Minibinder design against a ricin B lectin domain-containing protein

The target is a ricin B lectin domain-containing protein from Rhodocollybia butyracea.

Target sequence: MPGPESGVYIITSLCGQGGTVGVPNPTNPSRPPQSEPLVTVPHDFLQNKWHIFRSLQDGPYMITSVSSFYMLTGVQDDNSVIATNDRTESAEWEITGFDNQAPDLYVIHRSRGSQAWTVEAEQTPETQSPITVSTLQLDENLPPKPTQLFKFSRLD

Starting binder sequence: MSEADRIFDDYSRQARELIERVKRMKGAEGADVLLLKARLEDMIEKIKDIQEKGITDPAMLQFLVEPGREFLKYAREDAEQLERYYAELARRQ

Folding the sequences together gives this model.
């Protein structure tokens, strides 16, 4: 299945009751940090919009915050997915569909790798659960687990 | 002056207009409004750095110009949503 068209999206985790992917409100809103963890947030949370795009046709995806100018997604050493101003920490992603009857469902994993966006804990929209990377299930005879499935809902 | 510099000057102008808009709204001291203001100020500072570097690579510019347009579009929508929310909250007093 082809990946999503370039655009602006709400990304919803299928784990538990389904929060959207966002960044938490900072402790000091007048001085937001240079790197912020990705977490699940409620659907009406302001910082839950993502720009999904390829710089090259058929190349890897970049996923960037719409809520912060020029803030890219990447992975920290502890496997946390972050949004960051530091381009050396950014990652390129593969976004892969798996079922033509669910064309808005995707797995997000590192380009040239198997580390995939994962929400381990069951969640409610009110609970912030971290987005981490863990090994993608490679058995093509089994569907991806809900902990690694995301629904992309286009806004533009 | 390059075309990219004109676009970035326009982005800075829009960000400054939005900053003044959110400073005047009901709830201007709310955490959500302060964060939006900080994000707009951050854009202005990042644009200053970009223009000082004189970036001409088309791939780098696409990565800045298009996301900048989207950021400002949604920042404006967020400002309007916050204005409505805080105006309604003030009415319920």

All structures and binding changes here come from a model's predictions for each variant, not from measurements.

With R39Y and M43F in place, the binder is predicted to fall far short of the starting design. On its second helix, Arg39 forms a salt bridge with the target's Glu36 and hydrogen bonds to Gln47 and Ser68. Tyr39 lies against the same loops but keeps only the bond to Gln47. Phe43, like the methionine it replaces, rests on the target's Phe69. The lost polar contacts may contribute, though the two mutations are not separated.

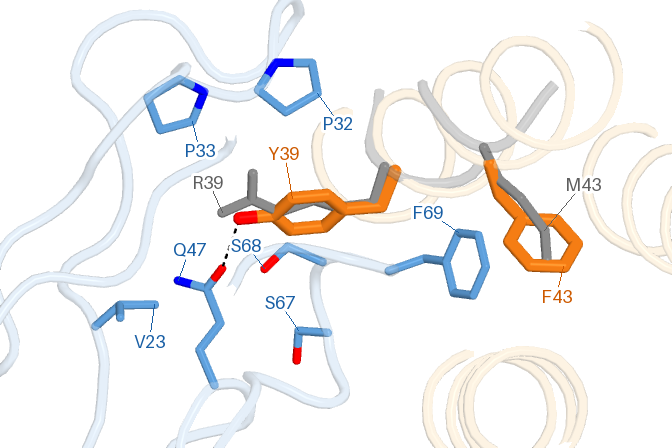
R39Y and M43F near the target's Pro32, Gln47, Ser68 and Phe69, with old side chains gray, new ones orange and target residues blue. Only one of the repeated predictions is pictured each time, with dashes for its possible hydrogen bonds; the text goes by what most predictions agree on, which may be fewer bonds.

The combination M60F, F63M and Y74R reduces predicted binding relative to the starting design. All three sit on the third helix. Phe60 gains contact with the target's Tyr70 and Arg87, but Met63 only grazes Phe53, where Phe63 covers both Phe53 and Met62. Of the target's Val8, Lys49 and Val66, all touched by Tyr74, Arg74 retains just Val66. Losing two broad rings plausibly outweighs adding one.

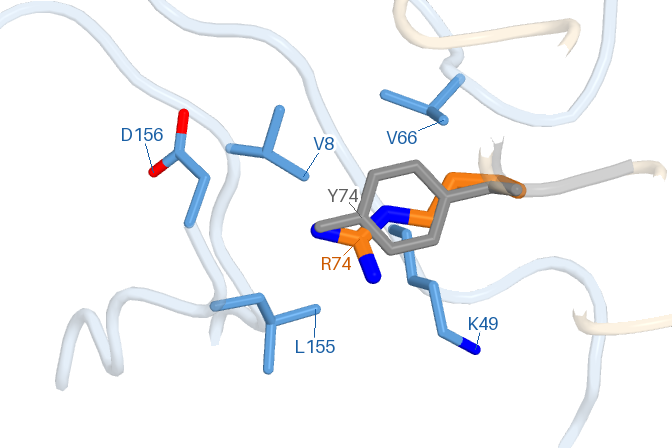
Y74R beside the target's Val8, Lys49 and Val66.

The modelled interaction suffers in the variant carrying A38T, K73R and D78E. Thr38 keeps the alanine's contacts with the target's Ser30 and Pro32 and adds a hydrogen bond to the Pro29 backbone. Arg73 hardly reaches the target, and Glu78 settles against its Leu46. Next to position 38, however, the binder's Arg39 loses its salt bridge, which may cancel these gains.

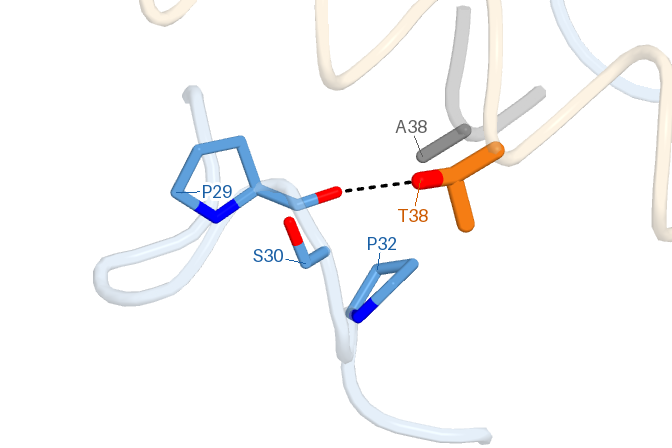
A38T beside the target's Pro29, Ser30 and Pro32.

With L34H, F63Y and Y74S, the binder is expected to do much worse than the starting design. His34 loosens the leucine's hold on the target's Pro29, while Tyr63 preserves the contacts with Phe53 and Met62. Ser74 is too short to span the tyrosine's patch and, like arginine, keeps only the target's Val66. That repeated loss suggests a large side chain lying across this patch is useful.

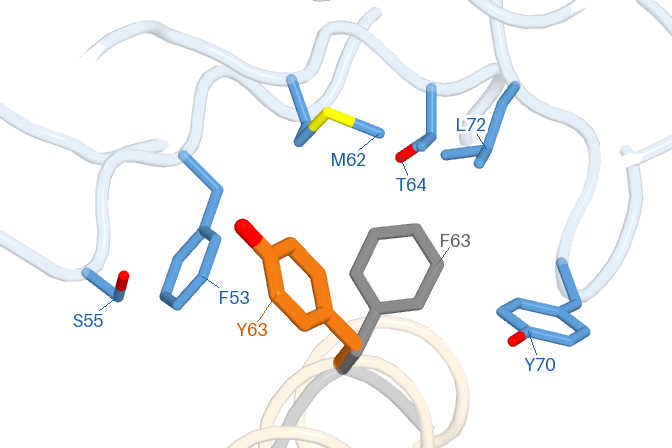
F63Y among the target's Phe53, Met62, Thr64 and Tyr70.

The I47L and G68I variant sharply reduces computed binding. Both original residues only brush the target's Phe69. Leu47 withdraws from it, and Ile68 now presses against it. Meanwhile the binder's Ile50, Phe63 and Leu64 lose their respective contacts with the target's Phe69, Met62 and Tyr70. A branched side chain in place of glycine may crowd this region and disturb its neighbors.

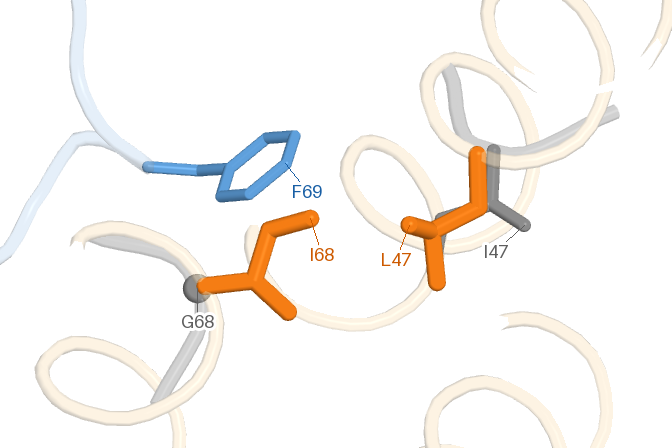
G68I and I47L around the target's Phe69.

The predicted interaction suffers badly with L35K, F63Y and K73M. Leu35 nestles among the target's Pro26, Pro32 and Gln47. Lys35 gains a hydrogen bond to the Pro24 backbone but gives up Pro32, and the binder's Ala38 and Arg39 also lose packing. Tyr63 again keeps its partners, and position 73 stays clear of the target. A charged residue may suit the nonpolar proline rings poorly, although a cost from the Tyr63 hydroxyl cannot be excluded.

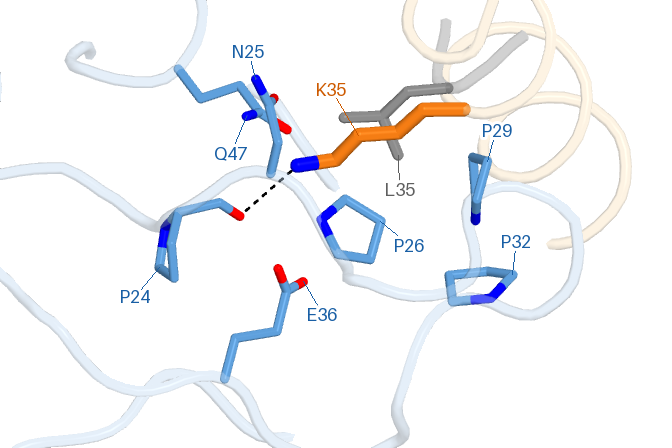
L35K near the target's Pro24, Pro26, Pro32 and Gln47.

With A38M, F63Q and P67T, the binder roughly matches the starting design in the prediction. Met38 trades the target's Ser30 for Pro29 and keeps Pro32, and Thr67 touches His51 as the proline does. Gln63 gives up the ring's firm packing, but the binder's Glu66 takes over contact with the target's Phe53. Gains may offset losses here, and Phe63 is evidently replaceable in some settings. The mutations are not kept.

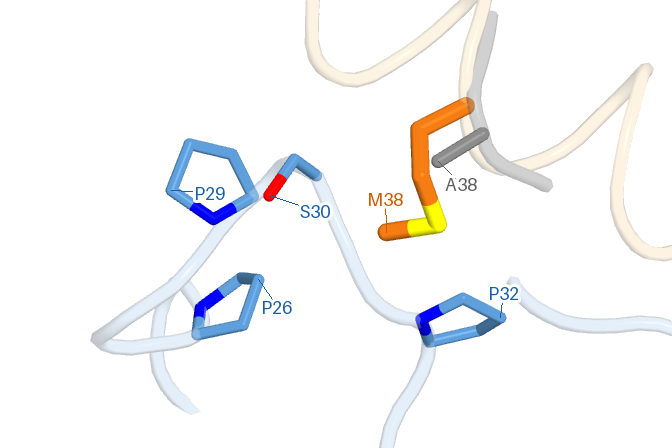
A38M beside the target's Pro29, Ser30 and Pro32.

The pair I47Q and E66R weakens predicted binding by a wide margin. Gln47 makes more contact with the target's Phe69 than isoleucine does, while Arg66 loses the glutamate's faint contact with His51. The binder's Arg39 and Phe71 each shed a contact too. These modest changes do not readily explain so large a drop.

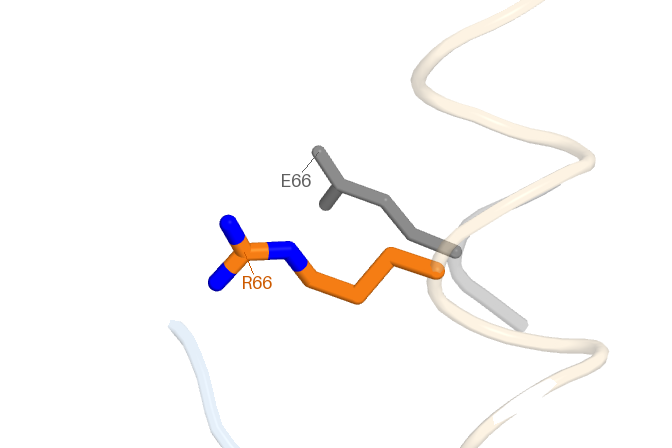
E66R, with no target residue close enough to be drawn.

The computed interaction suffers heavily in the R39L and F63L variant. Leu39 touches only the target's Ser68 and cannot make the arginine's salt bridge or hydrogen bonds. Leu63 keeps the target's Met62 and reaches Leu72, but leaves Phe53. The binder's Lys46 also loses its hydrogen bond to the target's Asn85. A purely aliphatic residue at 39 seems a poor match for the polar groups around it.

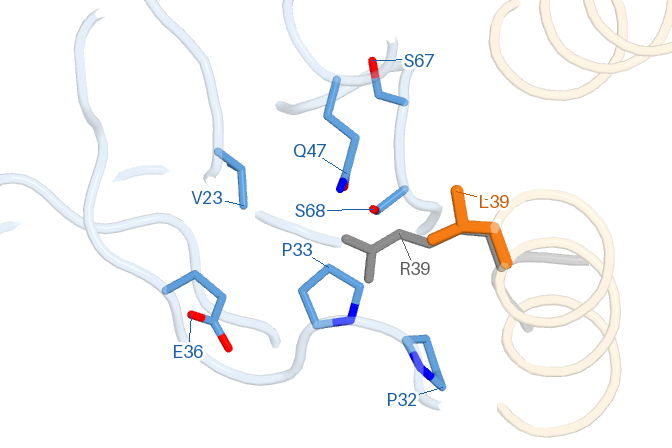
R39L near the target's Pro32, Glu36, Gln47 and Ser68.

With R39Y, M43F and E70I together, the binder is predicted to outperform the starting design. Tyr39 lies against the target's Pro32, Gln47, Ser67 and Ser68, and Phe43 against Phe69. On the third helix, Glu70 touches the target's Val8 but sits close to the like charge of Asp156. Ile70 removes that charge and packs against Val8, His51 and Val66.

This variant differs from the first trial only by E70I, so that mutation accounts for the reversal, probably by relieving repulsion and covering a largely nonpolar patch. Whether Tyr39 and Phe43 help alongside it is unresolved. All three are carried forward in what is now the best design so far.

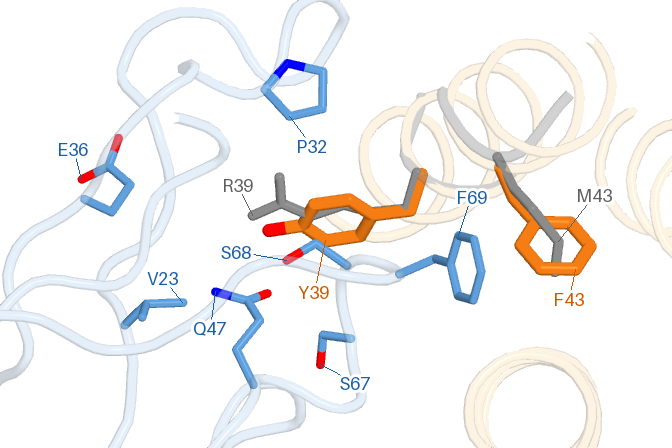
R39Y and M43F beside the target's Pro32, Gln47, Ser67, Ser68 and Phe69.

The L34K and I47L variant does essentially nothing to predicted binding relative to the best design so far, and is set aside. Lys34 still rests on the target's Pro29, presumably through its hydrocarbon stem, and Leu47 keeps the contact that Ile47 now makes with Phe69. This tolerance of leucine points to G68I as the likelier problem in the earlier pairing, although the background has changed.

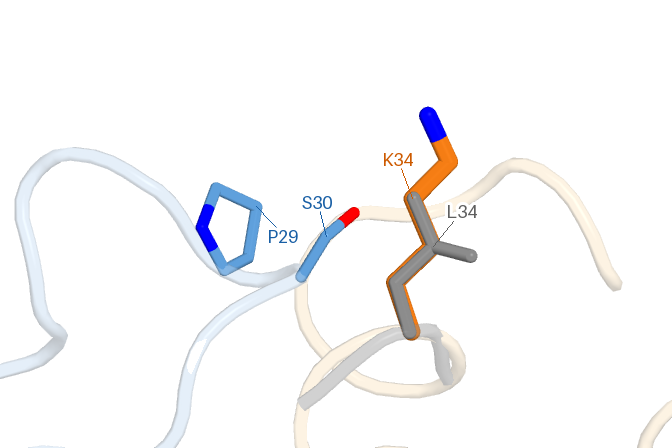
L34K beside the target's Pro29 and Ser30.

The modelled interaction suffers greatly with A31M, L35W and Y74M. Met31 keeps the alanine's contact with the target's Pro29. Trp35 reaches the target's Asn25 and hydrogen bonds to the Pro26 backbone, but leaves Pro32, as lysine does. Met74 retains only Val66 of the tyrosine's target partners. Both losses echo earlier trials, and either could drive the result.

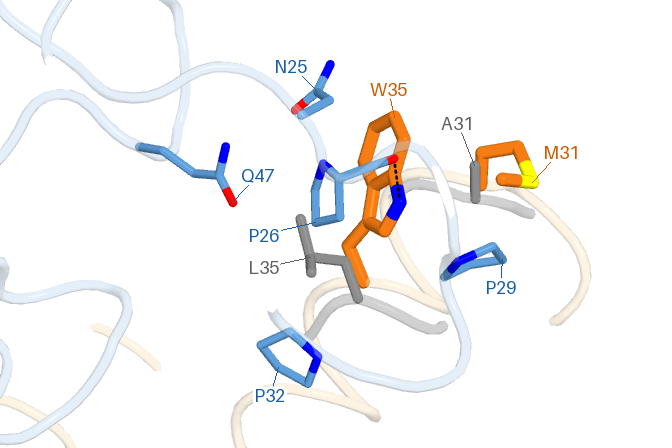
L35W and A31M near the target's Asn25, Pro26, Pro29 and Pro32.

With L35M, K46V and I50V, the binder is expected to trail the best design so far by a long way. Met35 shifts from the target's Pro29 and Pro32 toward Asn25 and Gln47. Val46 still touches the target's Phe69, but cannot reproduce the lysine's hydrogen bonds to that residue's backbone and to Asn85. Val50 no longer reaches Phe69. The second helix thus appears to lose its grip at two sites.

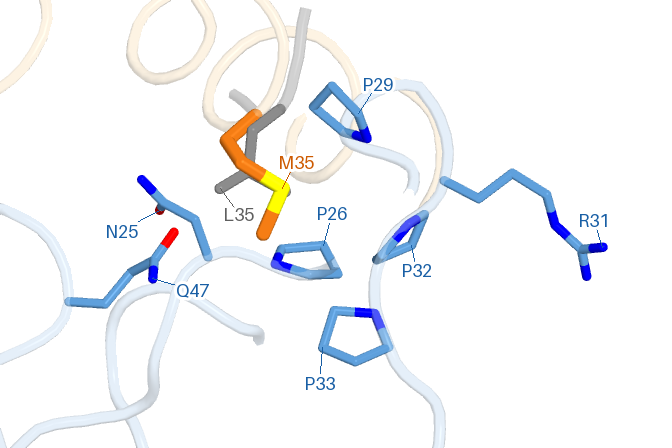
L35M near the target's Asn25, Pro26, Pro29, Pro32 and Gln47.

The P67F and F71K variant lowers computed binding, and the binder shifts on the target. Phe67 lies against the target's Thr64 and Met71, whereas the proline touches Phe69. Lys71 exchanges the ring's packing on Ser67 and Phe69 for hydrogen bonds to the target backbone at Val66 and Ser68. The binder's Ala38 and Tyr39 come away from Pro32. Added bulk at 67 or the missing ring at 71 could cause the move.

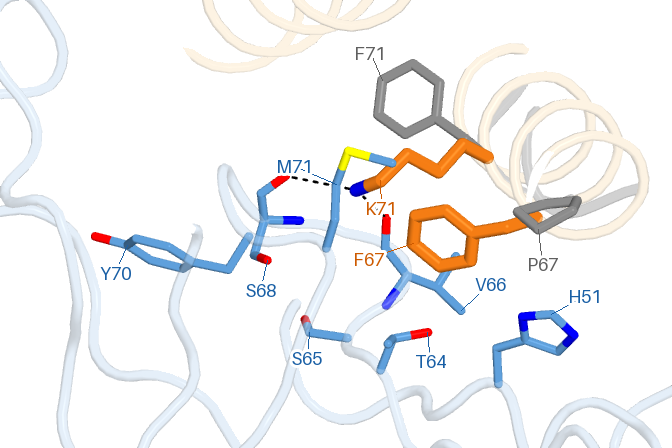
F71K and P67F near the target's Thr64, Val66, Ser68 and Met71.

The predicted interaction suffers severely with Y74F and D78A. Phe74 keeps all the tyrosine's target partners and adds Leu155, but lacks the hydroxyl. Ala78 removes the salt bridge that Asp78 makes with the target's Lys49 in the best design so far, and the binder's Phe82 position, still a leucine, loses contact with Leu46. Stripping two polar groups from beside a lysine may be costly, but their separate effects are unknown.

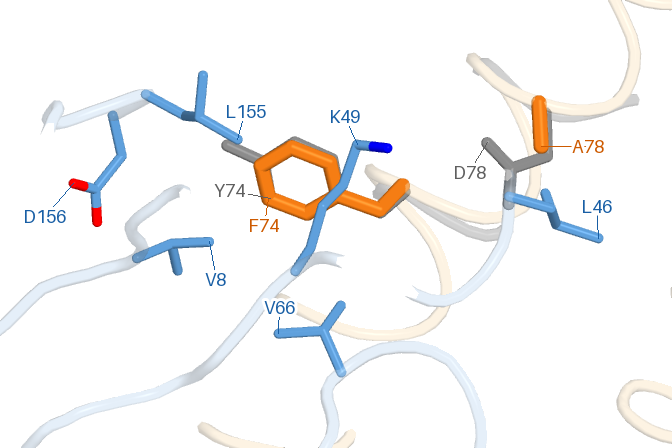
Y74F and D78A near the target's Val8, Leu46, Lys49 and Val66.

With Y39E and F71L, the binder is predicted to fare much worse than the best design so far. Glu39 keeps only the target's Ser67, and brings a negative charge to a site near its Glu36. Leu71 holds on to the target's Phe69 but loses Ser67. The binder's Leu35 and Ala38 also lose contacts with the proline-rich loop. Both replacements probably leave too little surface against the target.

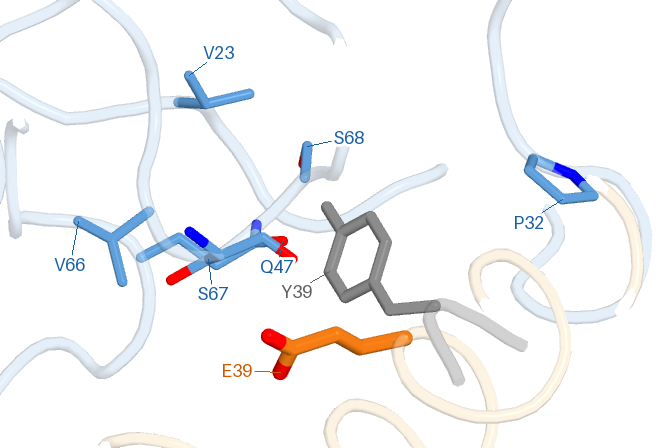
Y39E near the target's Pro32, Gln47, Ser67 and Ser68.

The P67S and L82F variant improves predicted binding over the best design so far, and both mutations are carried forward. Ser67 touches the target's Phe69 and Phe82 touches Leu46, just as their predecessors do, so the direct contacts explain little. Elsewhere, the binder's Tyr39 gains a hydrogen bond to the target's Gln47, Ile50 reaches Tyr70, and Gln62 reaches Phe53. Removing a proline may let the third helix settle better, or the larger ring may cover Leu46 more fully. The salt bridge from Asp78 to the target's Lys49 disappears, so it is not required in this setting.

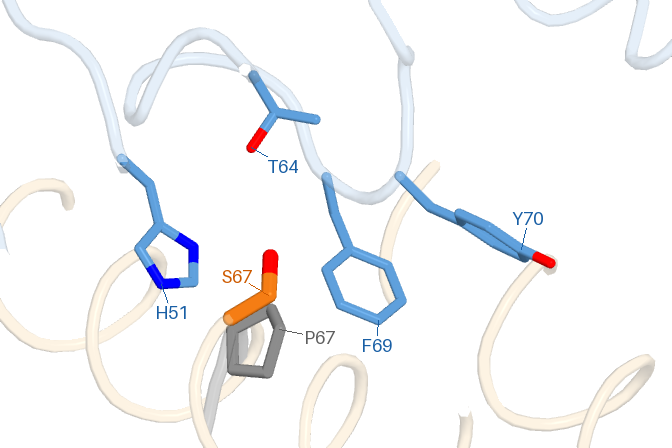
P67S near the target's His51, Thr64, Phe69 and Tyr70.

The computed interaction is essentially unaffected by L34Q and I47W, which are not kept. Gln34 exchanges packing on the target's Pro29 for a hydrogen bond to Ser30, and Trp47 rests on Phe69 as isoleucine does. Both positions appear to have room for quite different side chains.

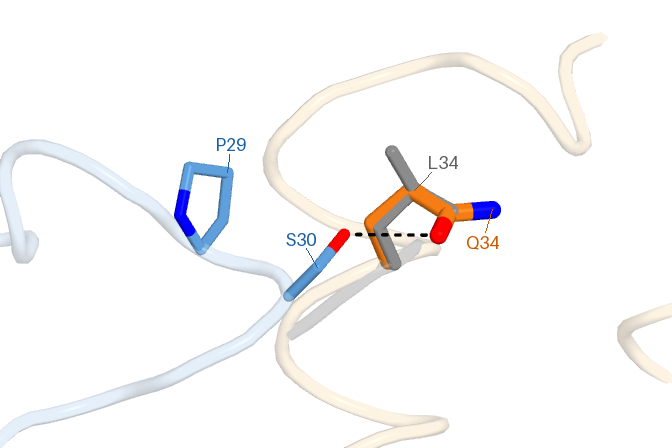
L34Q beside the target's Pro29 and Ser30.

The best design overall carries R39Y, M43F, P67S, E70I and L82F. It is predicted to bind better than the starting design, and its interface is modelled with confidence.

Final binder sequence: MSEADRIFDDYSRQARELIERVKRMKGAEGADVLLLKAYLEDFIEKIKDIQEKGITDPAMLQFLVESGRIFLKYAREDAEQFERYYAELARRQ

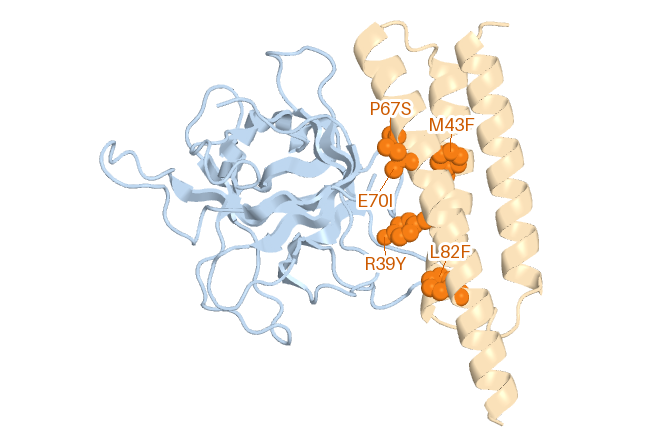
The final complex, with the target pale blue, the binder pale orange and side chains that differ from the start shown as orange spheres.

The predictions favor a binder that lays two helices across the target's proline-rich loop, the loop bearing Phe69, and the neighboring strands. The best-supported preference is for a nonpolar residue such as isoleucine at binder position 70, covering the target's Val8, His51 and Val66 without placing an acid near Asp156. Other preferences are less certain because the mutations come in groups.

On the second helix, the predictions favor Leu35 against the target's prolines, since every replacement leaves Pro32 and belongs to a much poorer variant. Position 39 appears to need a large side chain that can both pack and hydrogen bond. The final Tyr39 bonds to the target's Glu36 and Gln47, while variants with leucine or glutamate fare badly. The target's Phe69 is best surrounded by the binder's Phe43, Ile47, Ile50 and Phe71, with Lys46 bonding to its backbone and to Asn85.

On the third helix, the favored residues are Phe63 over the target's Phe53 and Met62, a small side chain at 67, Tyr74 across Val8, Lys49 and Val66, and a hydrophobic residue at 82 against Leu46. Every variant that replaces Phe71 or Tyr74 is predicted to bind less well, as are those adding bulk at 67 or 68 or removing Asp78. Positions 34 and 47 allow the most freedom. A new hydrogen bond that comes at the expense of established packing is, in these predictions, not a route to a better design.